Student: The target is a Cyanophyceae protein of the cysteine dioxygenase type I superfamily.

Target sequence: MDTLDLDFLFHQLLCYRDKTKDNMSLGSWLQCQMKGRSFPSLHHLPFRPNTYTRNCIAKEALEDCNSCDQRFEALILCWDKQVKTRIHGHPAFSFYHVVSGVFEIDTFSCTSQSKLQLEDTQTFLPADTTWFSGQAGRYDNWIHSVRCLEAGLTFHIYSEDAQKGIVL

Starting minibinder sequence: MRIEELAWIDSRGRRIEAKIIMEKLPGGRWKVKVIVLIIDPEGISQVTITYFFKAKSAEEVFRRTLELIRRRQ

Folding the sequences together gives this model.
């Protein structure tokens, strides 16, 4: 059985990003690299009832330049069942992979009158992936909420701190 | 591969032990694994994170990593 080396995967992602000019391909590339491989044991990460934990496991640390460039990060979230996020936006690139558990994602659009309209609801099972490649400098990409139906772990890649996403 | 180990008492009186494992990768990038143990009367917790950044020397990597650890306190 071939087990993912998450540090190596993250390094290869940075290399791929640096070589390609097409950020629209990051999600499919990640999915391809992860195909047929299992996650290492993550049971050491903290679990808290009635919430989720955010555990950053890898992060791009930029040089001393003062430019507001993207800092890619990788996280594992540990979820209790029935936990639901607020409806929120995201930075330019977001990638999710279900390690364990069952999750439901409601995706929204925002009308010209600032009203949210539910566009899609999709259930994700272990090994499922989903991603969105949006616009740099915006934090209203991929407006959605996530609900955990069965407790588990999700793996996340973001092009910068996802907490900058607008909350609606 | 270079390994550095540090220990100190933080402002809250907790014992902090850090292990920093530095590895140079192709293309001038460094992989820096930081393992921090936080030891207090309530128990021991561990935080592990890997940083990736470009640097020209191990000394630069170590200095920058110490700064990153300090910011997380």
């Amino acid at each position: 059985m071939d087990t993912l080396d998450l540090d190596f995967l993250f390094h290869q992602l940075l290399c791929y990003r640096d070589k390609t000019k097409d950020n629209m391909s990051l999600g499919s590339w990640l999915q391809c690299q992860m195909k047929g491989r299992s996650f290492p044991s993550l049971h050491h990460l903290p679990f808290r009832p009635n919430t989720y934990t955010r555990n950053c496991i890898a992060k791009e640390a930029l040089e001393d330049c003062n430019s507001c460039d993207q800092r890619f990060e990788a996280l594992i979230l540990c979820w209790d069942k029935q936990v639901k996020t607020r409806i929120h936006g995201h930075p330019a690139f977001s990638f999710y992979h279900v390690v364990s558990g069952v999750f439901e994602i409601d995706t929204f659009s925002c009308t010209s009158q600032s009203k949210l309209q539910l566009e899609d609801t999709q259930t994700f099972l272990p090994a499922d992936t989903t991603w969105f490649s949006g616009q740099a400098g915006r934090y209203d990409n991929w407006i959605h909420s996530v609900r955990c139906l069965e407790a588990g772990l999700t793996f996340h890649i973001y092009s910068e701190d996802a907490q900058k996403g607008i909350v609606l | 591969m270079r390994i550095e180990e540090l220990a100190w008492i933080d402002s809250r009186g907790r014992r902090i032990e850090a292990k920093i494992i530095m590895e140079k990768l192709p293309g001038g990038r460094w992989k820096v694994k930081v393992i921090v143990l936080i030891i207090d009367p309530e128990g021991i917790s561990q935080v592990t994170i890997t940083y990736f950044f470009k640097a020209k020397s191990a000394e630069e990597v170590f200095r920058r990593t110490l700064e990153l650890i300090r910011r997380r306190q």

Tutor: Every structure and binding outcome here is computationally predicted, not measured.

Student: Does K31E+F53Y in the binder tend to improve or spoil binding?

Tutor: Neither, by prediction, so the starting design remains our template. Binder K31 rests against target D7, and E31 puts a like charge there, apparently at little cost. Binder Y53 touches target A61 just as F53 does.

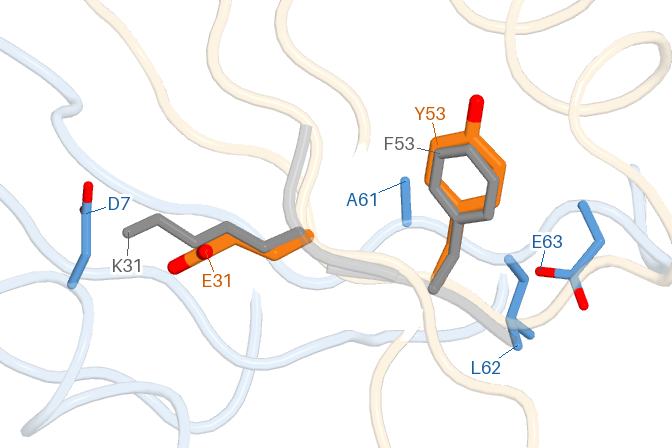
K31E+F53Y near target D7 and A61, with old side chains gray, new ones orange and target residues blue. In every panel, a dashed line is a polar contact in that particular model; the description keeps to bonds found in a majority of the models.

Student: How would binding shift if the binder took on T50D+F52Y?

Tutor: It is predicted to weaken greatly, with no reliable placement of the binder. In the template, both positions lie on the fourth strand, whose backbone pairs with target I57, K59 and A61. Binder T50 hydrogen-bonds to target D7, while F52 nestles against the target's helical D7, F10, H11 and L14. Aspartate may repel D7, and tyrosine's hydroxyl may crowd that site; either swap could be responsible.

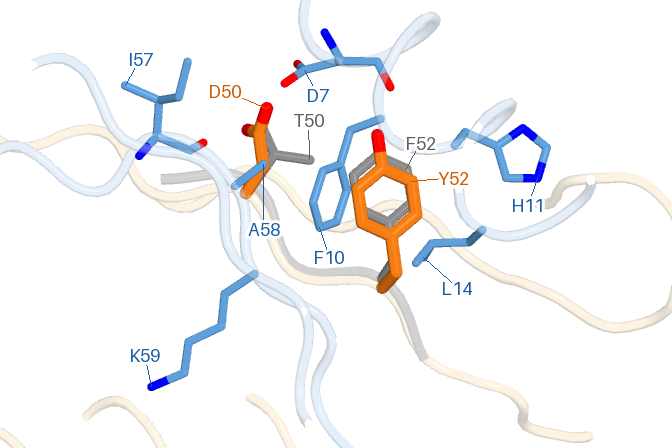
T50D+F52Y laid onto the template's pose, near target D7, F10, H11 and L14.

Student: What does F53Y+L68A do to binding?

Tutor: Nothing notable; predicted binding holds steady and the template stays. Binder Y53 still meets target A61. L68, on the binder's helix, only grazes A61, so alanine probably has little to lose.

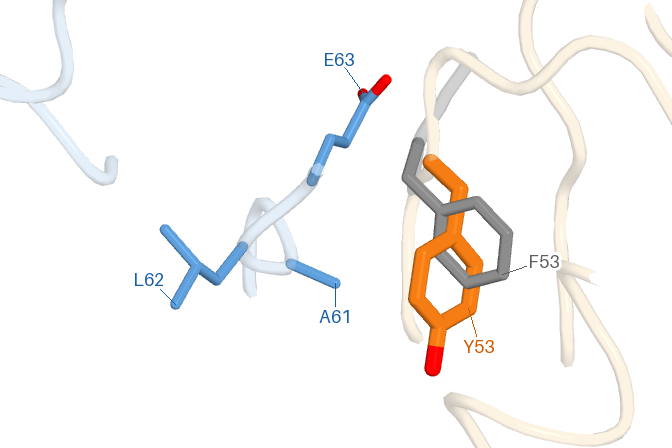
F53Y beside target A61, L62 and E63.

Student: Is the R29S mutant predicted to strengthen or weaken binding?

Tutor: To weaken it sharply, leaving the binder's position uncertain. R29, on the binder's third strand, lies against target L14 and forms a salt bridge with D18, despite the target's positive R17 nearby. Serine is presumably too short to reach either partner.

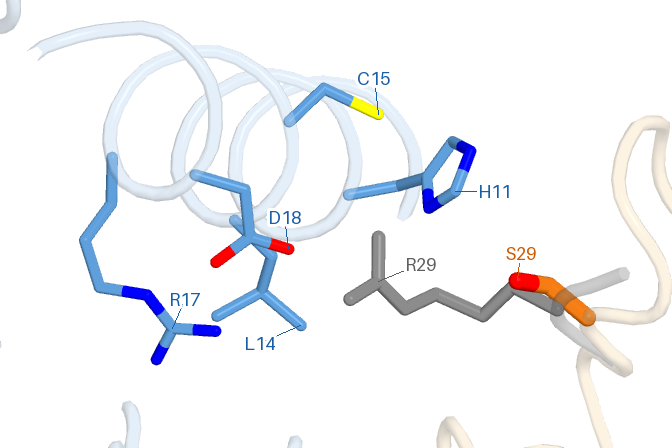
R29S facing target L14, R17 and D18.

Student: Describe the change in predicted affinity from R64N+L68M.

Tutor: Predicted affinity falls. From the binder's helix, R64 hydrogen-bonds to the backbone of target L62 and leans on E63, both in a loop. N64 makes no lasting contact, while M68 settles against target A61. Losing the loop contacts may be the cost, though the swaps are not separated.

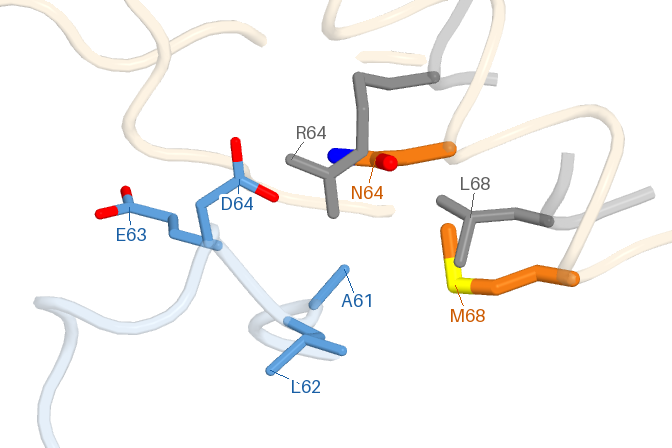
R64N+L68M near target A61, L62 and E63.

Student: Characterise the effect of L25F+R64Q on binding.

Tutor: Very unfavourable: modelled binding suffers, and no dependable complex emerges. L25, on the binder's second strand, touches target H11. Phenylalanine might be too bulky there, or glutamine might lose arginine's hold on the target loop.

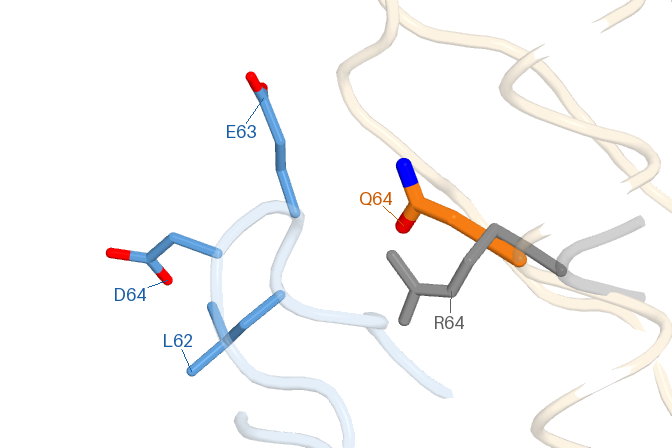
R64Q beside target L62, E63 and D64.

Student: Does T50S+R64K tend to improve or spoil binding?

Tutor: It improves predicted binding, and this mutant becomes the template. Binder S50 keeps the backbone pairing and the hydrogen bond to target D7, but no longer presses against that residue. Binder K64 loses the bond to target L62 and only brushes E63, while binder L68 now rests on target A61. These contacts do not clearly explain the gain.

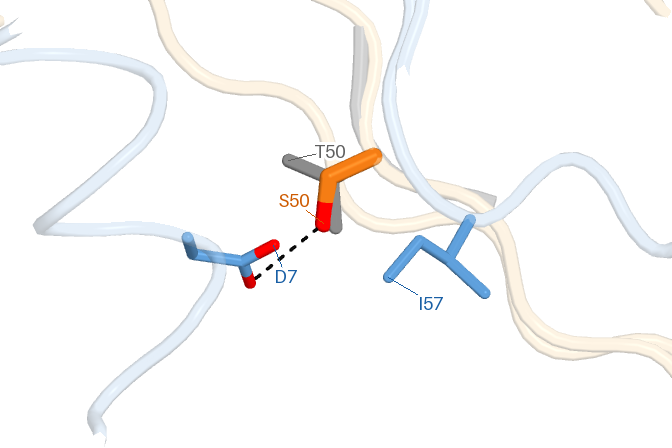
T50S next to target D7 and I57.

Student: How would binding shift with Y51E+L68M?

Tutor: It is expected to weaken greatly, with no trustworthy binding arrangement. In the template, Y51 lies along target K59 and L68 touches target A61. Glutamate might seem a natural partner for lysine, but K59's hydrocarbon stem may prefer a nonpolar neighbour. L68M could also contribute.

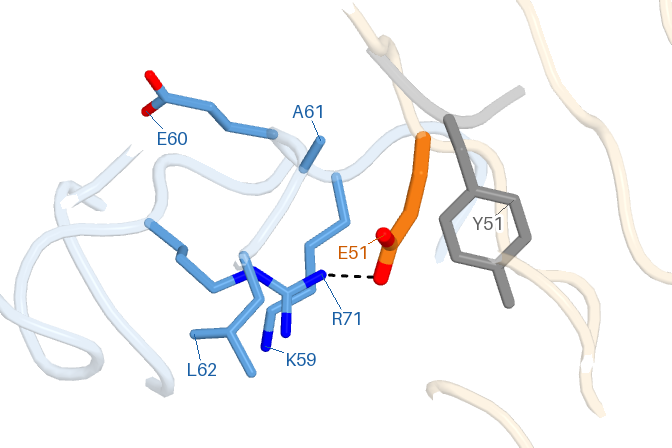
Y51E near target K59, E60 and A61.

Student: What does R29H do to binding?

Tutor: It weakens predicted binding. Binder H29 touches and hydrogen-bonds to target H11, but gives up arginine's contacts with L14 and D18, probably for lack of reach. Elsewhere, target A61 gains contact with binder Y51 and loses binder L68.

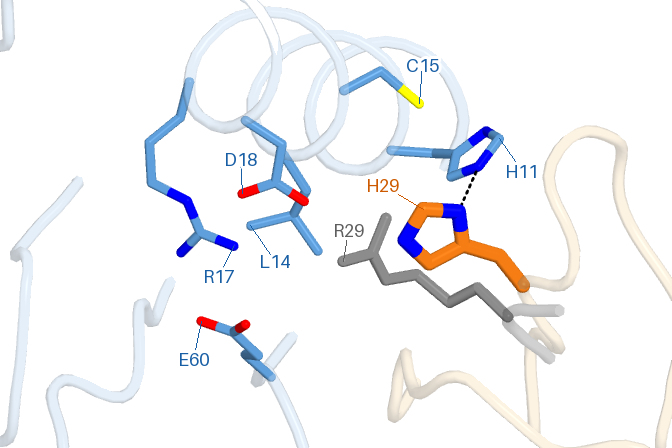
R29H facing target H11, L14 and D18.

Student: Is I49F+F52Y predicted to strengthen or weaken binding?

Tutor: To weaken it severely, and the binder cannot be placed with confidence. Binder I49 sits against target C56 and I57, where a ring may not fit. Both mutants carrying F52Y fare badly, which casts suspicion on the hydroxyl without isolating it.

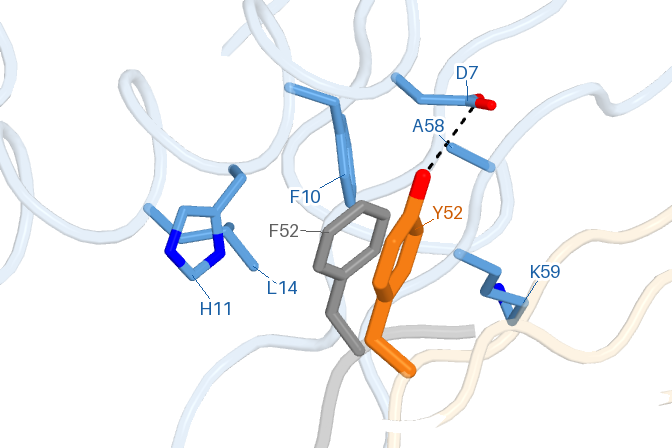
F52Y among target D7, F10, H11 and L14.

Student: Describe the change in predicted affinity from F52D+K54E.

Tutor: Predicted affinity falls steeply, with no convincing docked structure. Binder K54 scarcely reaches target E63, though glutamate could be repelled there. The likelier cause is trading binder F52's ring for a negative charge beside target D7 and the hydrophobic F10 and L14.

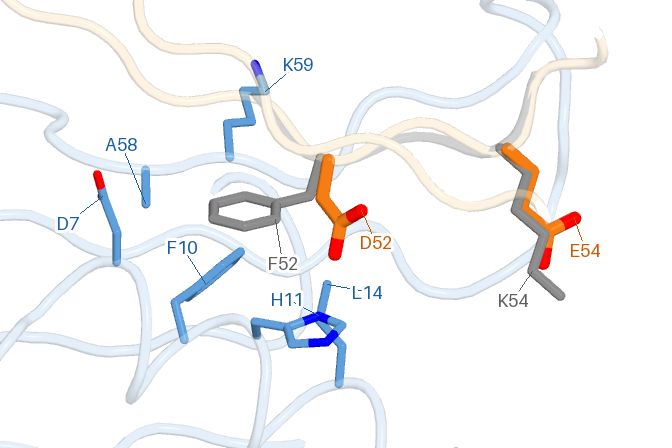
F52D+K54E laid onto the template's pose, with target D7, F10 and L14.

Student: Characterise the effect of Y51I+K64R on binding.

Tutor: Favourable: computed binding improves, making this the template. Binder I51 touches target A61 as well as K59, and the restored R64 leans on target E63 again. Binder I49 also reaches K59, while L68 leaves A61. Isoleucine suits strands and arginine offers reach, so either swap may help.

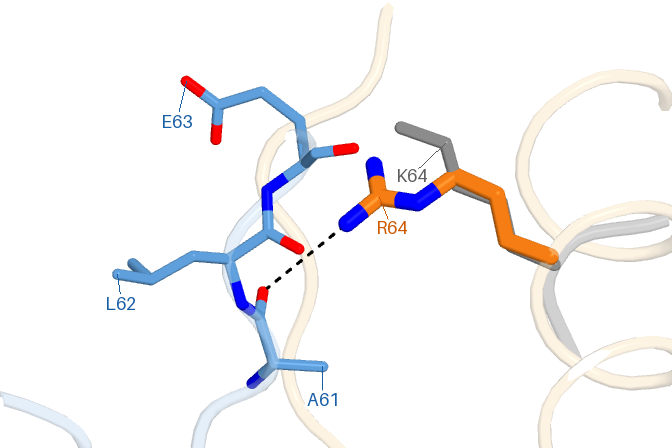
K64R beside target A61, L62 and E63.

Student: Does K31L+I51T tend to improve or spoil binding?

Tutor: It spoils predicted binding badly, leaving the complex unresolved. Leucine cannot keep the salt bridge that binder K31 now makes with target D7, and threonine offers target K59 and A61 less nonpolar surface. The earlier tolerance of K31E points tentatively to I51T, though that involves a different template.

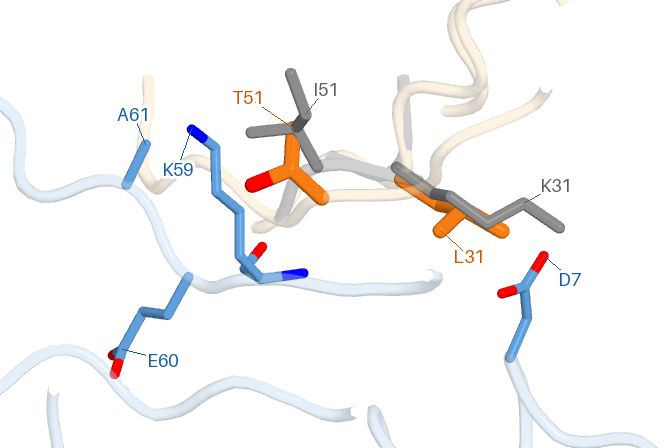
K31L+I51T laid onto the template's pose, near target D7, K59 and A61.

Student: How would binding shift if the binder took on F52M?

Tutor: It would likely weaken greatly; the prediction finds no reliable fit. This lone swap shows that binder F52 matters in itself. Methionine is hydrophobic too, so the site around target F10, H11 and L14 seems to need a flat, rigid ring.

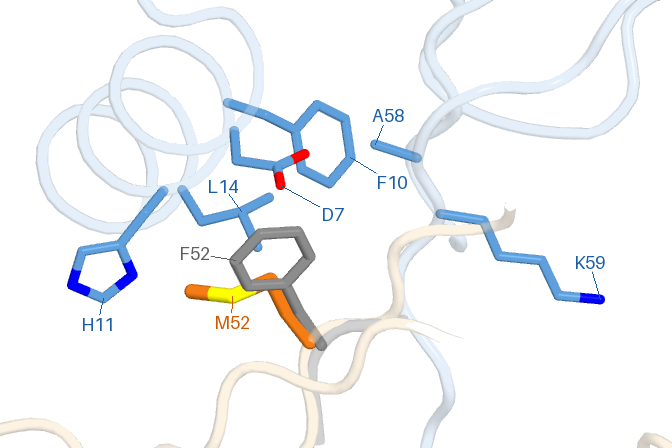
F52M laid onto the template's pose, among target F10, H11 and L14.

Student: What does R29Y do to binding?

Tutor: It strengthens predicted binding and is kept. Binder Y29 lies against target H11, L14 and C15 and hydrogen-bonds to R17 and D18. Binder P26 also gains contact with H11, including a backbone hydrogen bond. Broader packing and relief from repulsion by R17 plausibly outweigh the lost salt bridge.

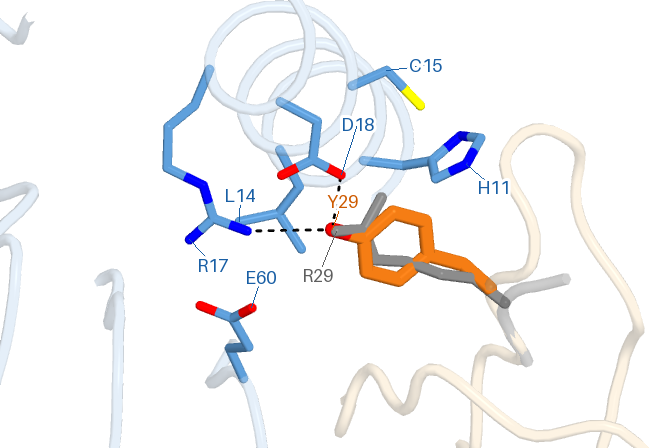
R29Y facing target H11, L14, C15, R17 and D18.

Student: Which design is best overall?

Tutor: The one carrying R29Y+T50S+Y51I, which has a confidently modelled interface and is predicted to bind far better than the start.

Final sequence: MRIEELAWIDSRGRRIEAKIIMEKLPGGYWKVKVIVLIIDPEGISQVTISIFFKAKSAEEVFRRTLELIRRRQ

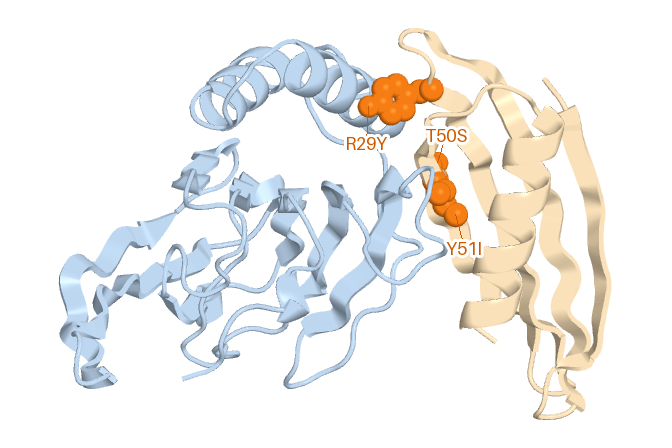
The whole final complex, target pale blue and binder pale orange, with the side chains of R29Y+T50S+Y51I as orange spheres.

Student: What does this target want from a binder?

Tutor: The predictions favor a binder strand that pairs with target I57, K59 and A61 and sets F52 against the target helix. Along that strand they favor isoleucine at 49, a small hydroxyl side chain at 50 for target D7, and nonpolar bulk at 51 for target K59, although that evidence comes from paired swaps. At binder 29, they favor a long side chain reaching both target L14 and D18, with tyrosine ahead of arginine. At binder 64, arginine or lysine suits the target loop around E63, while positions 31, 53 and 68 tolerate some change.

They argue most directly against serine or histidine at binder 29 and methionine at 52. Less certainly, they disfavor tyrosine or aspartate at 52, acidic residues at 50 and 51, threonine at 51 and neutral amides at 64.